# Side-chain swaps in a minibinder for a Phenylobacterium response regulator

The target is a response regulator from Phenylobacterium: MGRVLVVEDDHAICAFITDVLEEAGLETVCVQTDRAAYAVLATSPTFRALVLDINLGSGTTGYDVGRFARQAIPDLPVIYMSGETSESSFEAFGVSDSEFLAKPFTRDELLSALRKHEARTLTQTEGP

The starting binder: SSEEDRQEVFRVLSAAIKAEPEAYGEIVRNMIPLIEATESPEDKTIFIRGLAGAVLELEEENQ

Structure prediction before any mutation:
Amino acid sequence: MGRVLVVEDDHAICAFITDVLEEAGLETVCVQTDRAAYAVLATSPTFRALVLDINLGSGTTGYDVGRFARQAIPDLPVIYMSGETSESSFEAFGVSDSEFLAKPFTRDELLSALRKHEARTLTQTEGP
Amino acid sequence: SSEEDRQEVFRVLSAAIKAEPEAYGEIVRNMIPLIEATESPEDKTIFIRGLAGAVLELEEENQ
């Protein structure tokens, strides 16, 4: 059973995401920098999903973190968050089979994005 | 050994970033395609953990 890794430099947004996910029964880890994300991803191969702000201030971007994450944890579900980045940037640079969430987003929008990945990894609900 | 190789990758990357901290982003962005192109799972893990160790050291120093 893996935890959800959240990479977000705004503590209030981290708290919001954590509250939403834990209410849904998902344990979370929130880190504030790309550097912390790289360290955690390299040493903890059991994350079940990555929720990732594209703009992390200085250093590298969420697109860099997402590419690294897929090398460290193959097939890791990735959801990119952005307040200012266009969806065309996501289409060009997001890792395959990832999702995009525009900020601001609601509790339902976050959970829907995570369920979309879960549905893709499950067998068809109508049986064999 | 794989641990000695990982420590060498860590030392080289840490030294490069310490010498020119402004190049941090460029160094990481150049390493990611190298990791992607590495076919050996053992070598890929070496680069992943070496890079992560080097960048973690920077995170701790910036507190």

Every structure and binding effect here is a computed prediction, and none is an experimental measurement.

## Lysine in place of Leu56

Leu56, in binder helix 3, rests against target Ala39. Would lysine strengthen the grip?

Prediction: No, binding stays roughly where it was. Lysine also touches Ala39, probably through its hydrocarbon stem. The starting design remains the current lead, and only swaps that improve on it carry forward.

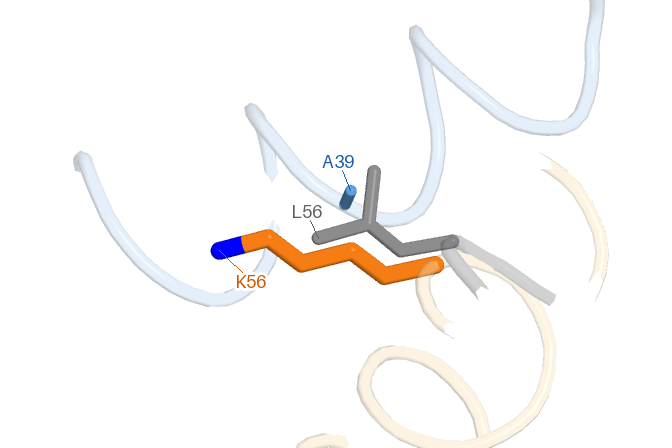
Lysine in place of Leu56 beside target Ala39, with the old side chain gray, the new orange and target residues blue. Here and below, any dashes link polar atoms that lie close in one sampled model; some don't hold up in repeat predictions, and the text doesn't count them.

## Arginine in place of Tyr24

Tyr24, in binder helix 2, hydrogen-bonds to target Asp34 and lies against Asp34, Arg35 and Gly59. Is the arginine variant worse at binding than the current lead?

Prediction: Yes, far worse. Arginine forms a salt bridge with Asp34 but presses against Arg35, where like charges probably repel. Binder Val55 also loses contact with target Tyr38.

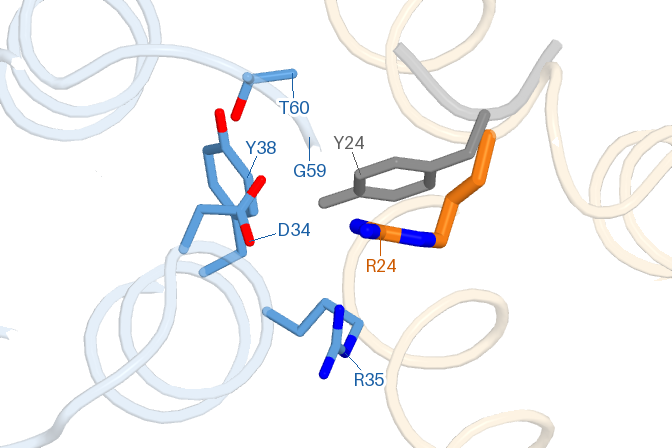
Arginine in place of Tyr24, with target Asp34, Arg35 and Gly59.

## Aspartate in place of Glu36, arginine in place of Leu58

Glu36, in binder helix 2, forms a salt bridge with target Arg67 and touches Gln71. Leu58, in helix 3, grazes target Arg35. Which way does binding move with both swaps?

Prediction: Sharply downward. Aspartate hydrogen-bonds to Gln71 but loses the bridge, the new arginine sits near positive Arg35, and binder Ile35 loses target Phe68. Either swap could be responsible.

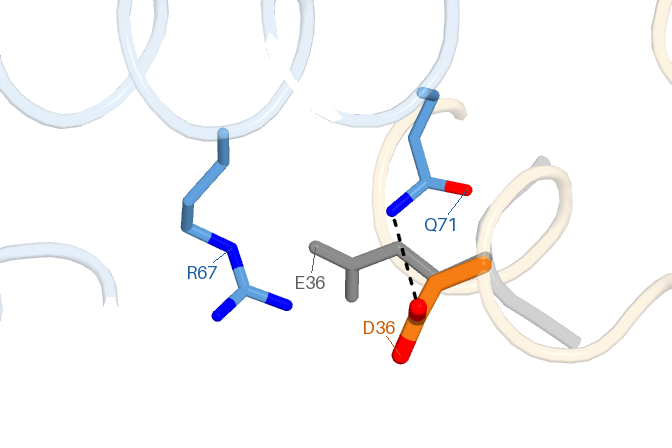
Aspartate in place of Glu36, with target Arg67 and Gln71.

## Tyrosine in place of Ile32

Ile32, in binder helix 2, leans against target Asp64 and Arg67. Would tyrosine count as an affinity-maturing swap?

Prediction: No, it erodes affinity severely. No reliable bound arrangement emerges, perhaps because the ring is too bulky here.

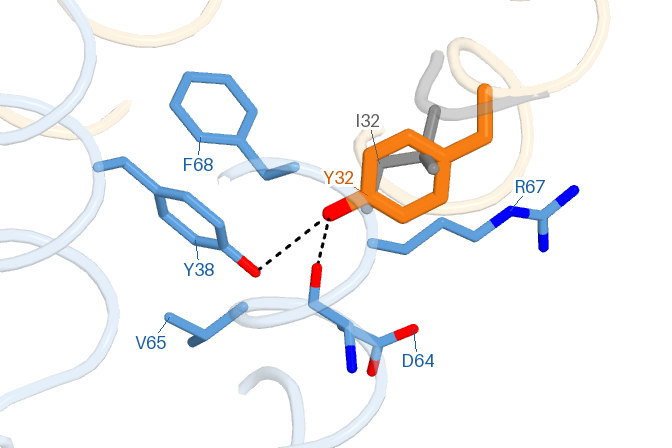
Tyrosine in place of Ile32, with target Tyr38, Asp64, Arg67 and Phe68.

## Aspartate in place of Tyr24, threonine in place of Glu59

Binder Tyr24 hydrogen-bonds to target Asp34. Glu59, in binder helix 3, hydrogen-bonds to target Thr33 and touches Arg35. Would these shorter residues tighten the grip?

Prediction: No, they weaken it greatly, leaving the binder's placement uncertain. Aspartate may repel Asp34 and threonine may fall short of Thr33, but their effects cannot be separated.

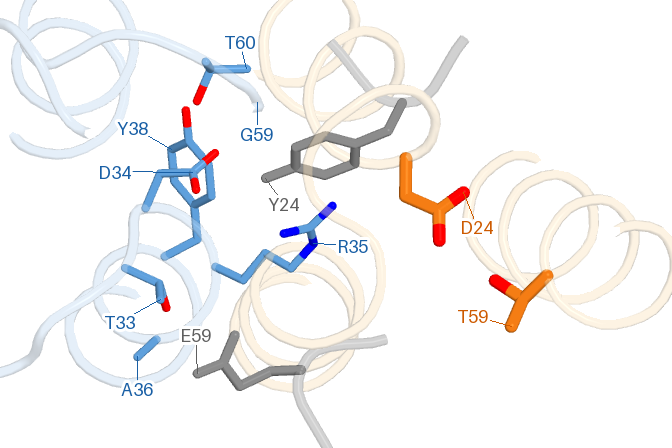
Aspartate in place of Tyr24 and threonine in place of Glu59, overlaid on the earlier pose with target Thr33, Asp34 and Arg35.

## Glutamine in place of Ile35

Ile35, in binder helix 2, nestles against target Phe68 and Gln71. Does the glutamine variant bind less well than the current lead?

Prediction: Yes, much less well, with no dependable docking. A polar amide probably makes a poor partner for the Phe68 ring.

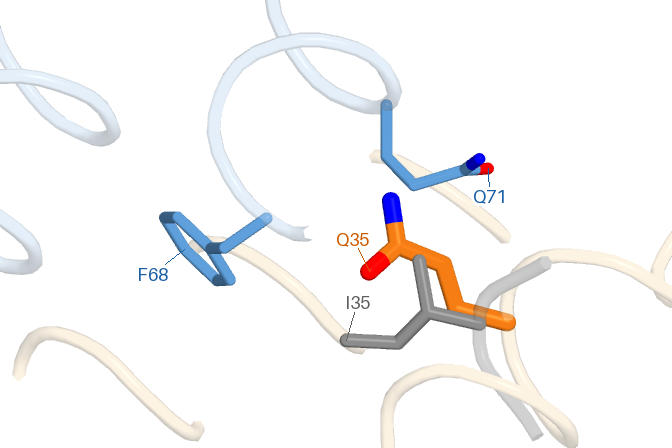
Glutamine in place of Ile35, with target Phe68 and Gln71.

## Asparagine in place of Tyr24, alanine in place of Asn62

Binder Tyr24 spans target Asp34, Arg35 and Gly59, while Asn62, in the binder's tail, brushes Arg35. In which direction does binding change, if any?

Prediction: Downward. Asparagine only skims Arg35 and alanine makes no lasting contact, although binder Leu51 gains target Tyr38. Losing tyrosine's ring and hydrogen bond is the likelier cost, though neither swap is tested alone.

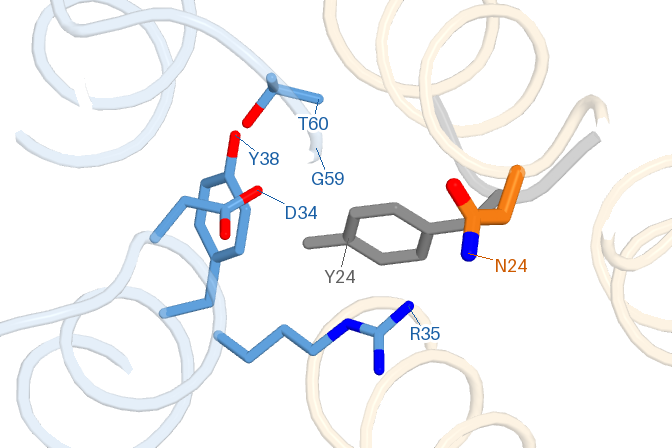
Asparagine in place of Tyr24, with target Asp34, Arg35 and Gly59.

## Glutamate in place of Ile32, phenylalanine in place of Leu58

Binder Ile32 meets target Asp64 and Arg67, and binder Leu58 just reaches target Arg35. Would this pair mature affinity?

Prediction: No, affinity falls steeply, and the complex is poorly defined. Glutamate may repel Asp64, though phenylalanine could contribute too.

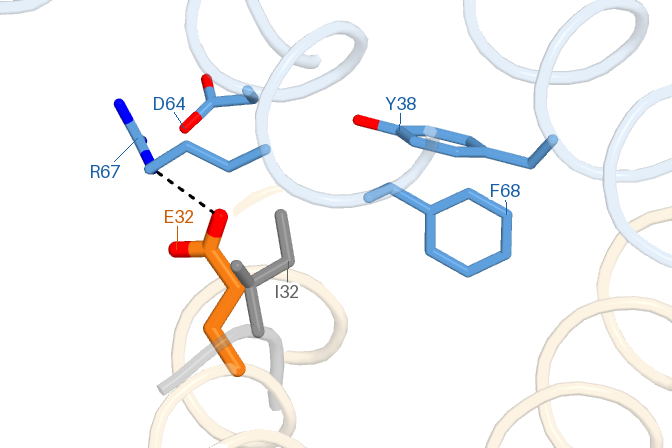
Glutamate in place of Ile32, with target Tyr38, Asp64, Arg67 and Phe68.

## Leucine in place of Gly25, methionine in place of Arg29

In binder helix 2, Gly25 lightly touches target Thr60, and Arg29 forms a salt bridge with target Asp64. Would two hydrophobic replacements strengthen the hold?

Prediction: No, it stays about the same. Methionine has no steady partner, but leucine lies against target Gly59 and Thr60, and binder Glu59 gains a salt bridge with target Arg35. Gains may offset the loss. Neither swap is kept.

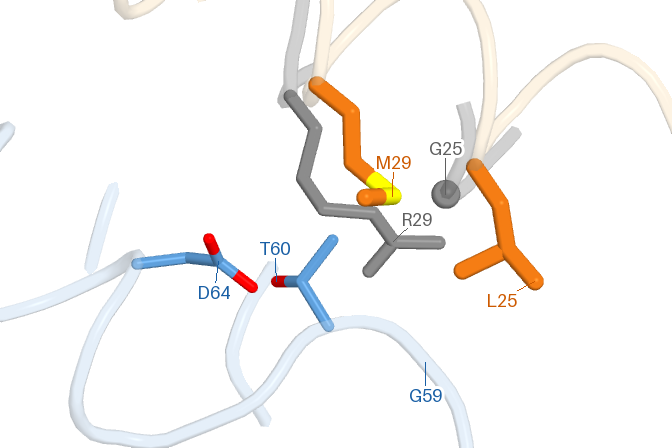
Leucine in place of Gly25 and methionine in place of Arg29, with target Gly59, Thr60 and Asp64.

## Alanine in place of Ile48

Ile48, in binder helix 3, sits among target Ala42, Phe68, Gln71 and Ala72. Is the alanine variant a poorer binder than the current lead?

Prediction: Yes, by a wide margin. Alanine reaches only Phe68, probably leaving a largely hydrophobic hollow unfilled.

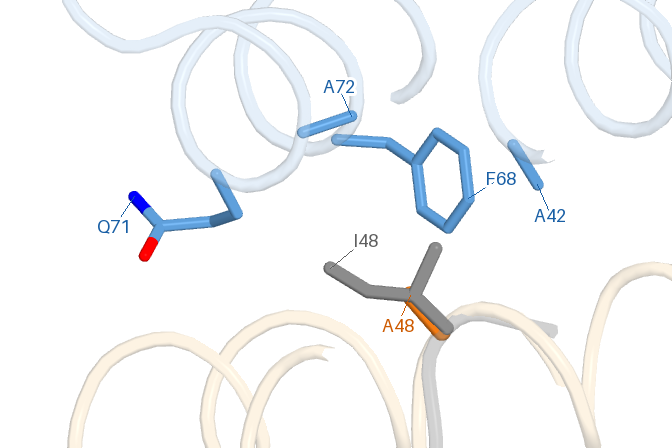
Alanine in place of Ile48, with target Ala42, Phe68, Gln71 and Ala72.

## Leucine in place of Lys44, phenylalanine in place of Ile48

In binder helix 3, Lys44 hydrogen-bonds to target Gln71, and Ile48 fills the hollow beside it. Where do these swaps send binding?

Prediction: Far downward, with no trustworthy placement. Leucine's side chain cannot hydrogen-bond and phenylalanine may overfill the hollow, so either could be at fault.

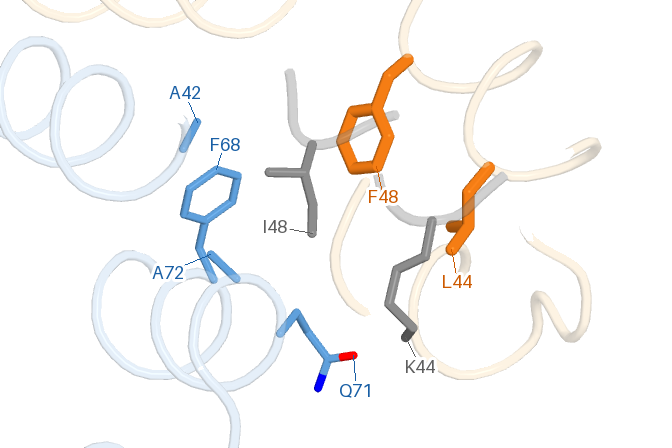
Leucine in place of Lys44 and phenylalanine in place of Ile48, overlaid on the earlier pose with target Phe68 and Gln71.

## Tryptophan in place of both Pro33 and Asn62

Pro33, in binder helix 2, grazes target Arg67, as binder Asn62 does target Arg35. Would two tryptophans raise affinity?

Prediction: No, they lower it greatly. Added bulk may interfere, but the structure is too uncertain for contacts to explain why.

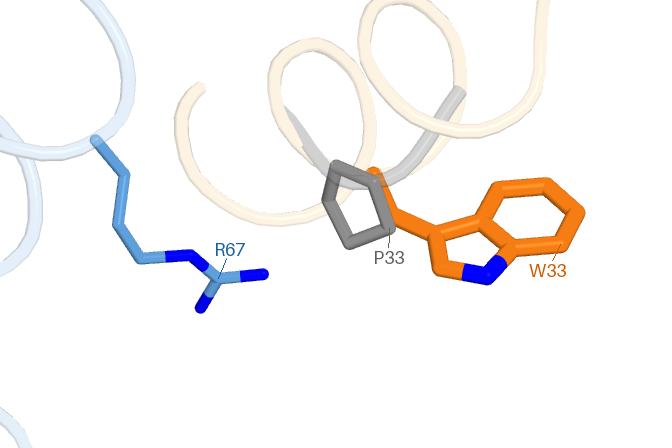
Tryptophan in place of Pro33, overlaid on the earlier pose with target Arg67.

## Lysine in place of Leu51

Leu51, in binder helix 3, rests on target Phe68. Would lysine firm up the grip?

Prediction: No, it loosens badly, and the binder finds no clear seat. Burying a charge in this hydrophobic contact is probably costly.

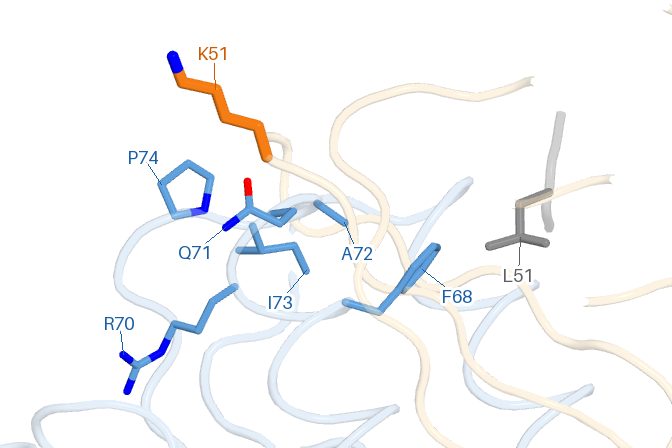
Lysine in place of Leu51, overlaid on the earlier pose with target Phe68, Gln71 and Ala72.

## Glutamine in place of Glu20, serine in place of Thr45

Neither Glu20, in a binder loop, nor Thr45, in binder helix 3, consistently touches the target. Is this variant worse at binding than the current lead?

Prediction: No, it is better. Neither new residue has a steady target partner, so contacts do not explain the gain. Both swaps carry forward into the current lead.

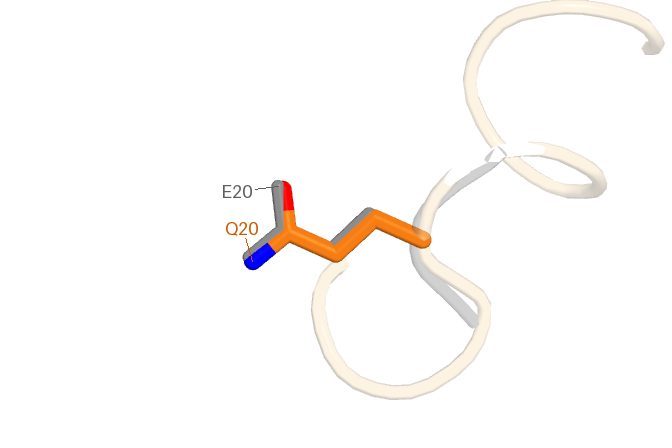
Glutamine in place of Glu20, with no target residue near enough to draw.

## Phenylalanine in place of Val28

Val28, in binder helix 2, fits against target Tyr38 and Thr60. Which way does phenylalanine shift binding?

Prediction: Steeply downward. The ring keeps both partners and adds target Phe68, but binder Tyr24 no longer lies against target Asp34, and binder Glu59 loses its hydrogen bond to target Thr33. The bulk probably nudges other contacts apart.

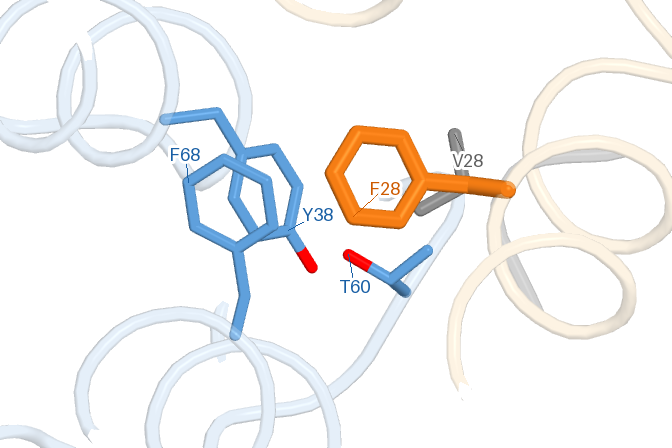
Phenylalanine in place of Val28, with target Tyr38, Thr60 and Phe68.

## Asparagine in place of Glu36

Binder Glu36 pairs its charge with target Arg67 and touches Gln71. Would asparagine be affinity-maturing?

Prediction: No, it erodes affinity heavily. Asparagine hydrogen-bonds to Gln71 and binder Ile32 gains target Phe68, but the salt bridge disappears. Aspartate also loses it, suggesting that both length and charge matter.

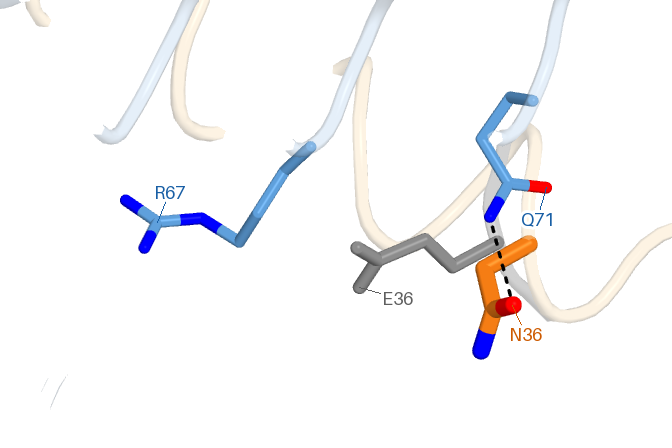
Asparagine in place of Glu36, with target Arg67 and Gln71.

## Asparagine in place of Pro33

Binder Pro33 makes only glancing contact with target Arg67. Would asparagine strengthen the grip?

Prediction: Yes, it strengthens binding, and the swap joins the current lead. Asparagine hydrogen-bonds to Arg67, and binder Ile32 gains target Tyr38 and Phe68. These contacts probably help, and removing proline may also relax helix 2.

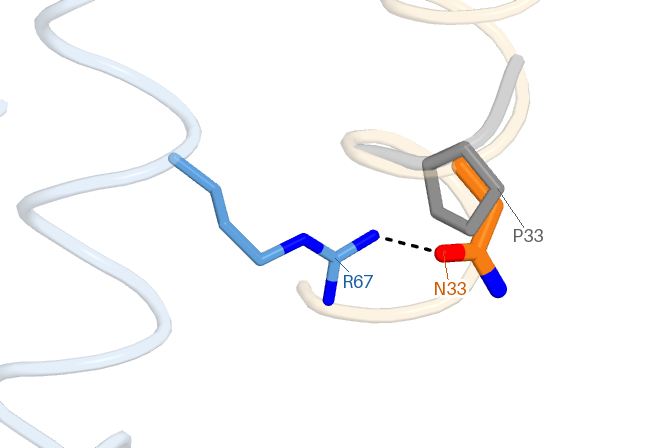
Asparagine in place of Pro33, with target Arg67.

## Tryptophan in place of Ala52

Ala52, in binder helix 3, brushes target Tyr38, Ala39 and Ala42. Does the tryptophan variant bind worse than the current lead?

Prediction: Yes, far worse. The binder docks differently, and tryptophan holds no stable target contact. The original arrangement probably lacks room for its rings.

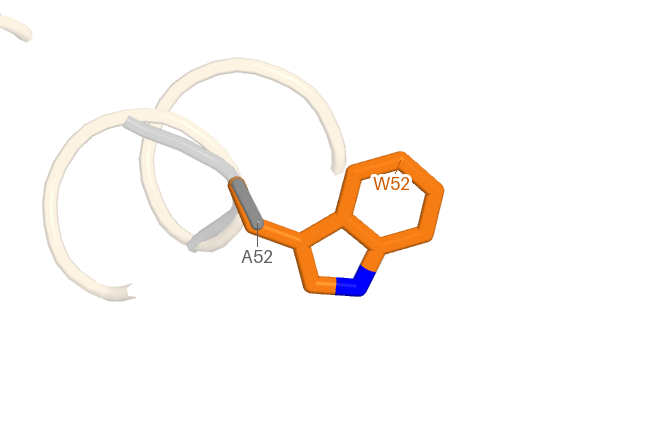
Tryptophan in place of Ala52, with the earlier binder overlaid on the variant's pose and no target residue near enough to draw.

## What this target wants from a binder

The best design carries glutamine in place of Glu20, asparagine in place of Pro33 and serine in place of Thr45. It is predicted to bind far better than the start, with a confidently modelled interface.

Its sequence: SSEEDRQEVFRVLSAAIKAQPEAYGEIVRNMINLIEATESPEDKSIFIRGLAGAVLELEEENQ

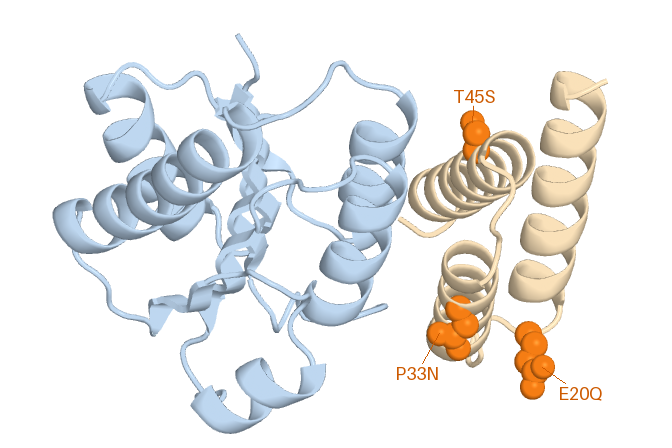
The final complex, with the target pale blue, the binder pale orange and side chains that differ from the start as orange spheres.

The predictions favor medium-sized hydrophobic side chains around target Tyr38 and Phe68, supplied by binder Val28, Ile32, Ile35, Ile48, Leu51 and the untested Val55, with a small residue at 52. Around this core, they favor binder Tyr24 hydrogen-bonding to target Asp34, and binder Asn33 and the long, acidic Glu36 engaging target Arg67.

Binder Lys44 and Glu59 add hydrogen bonds, and binder Arg29 a salt bridge, but no variant isolates their worth. Binder position 56 tolerates lysine, while Gln20 and Ser45 are favored as a pair for reasons the contacts leave open.

The predictions argue against large rings at binder positions 28, 32 and 52, polar or charged residues at 35 and 51, shrinking 48, and placing positive charge beside target Arg35.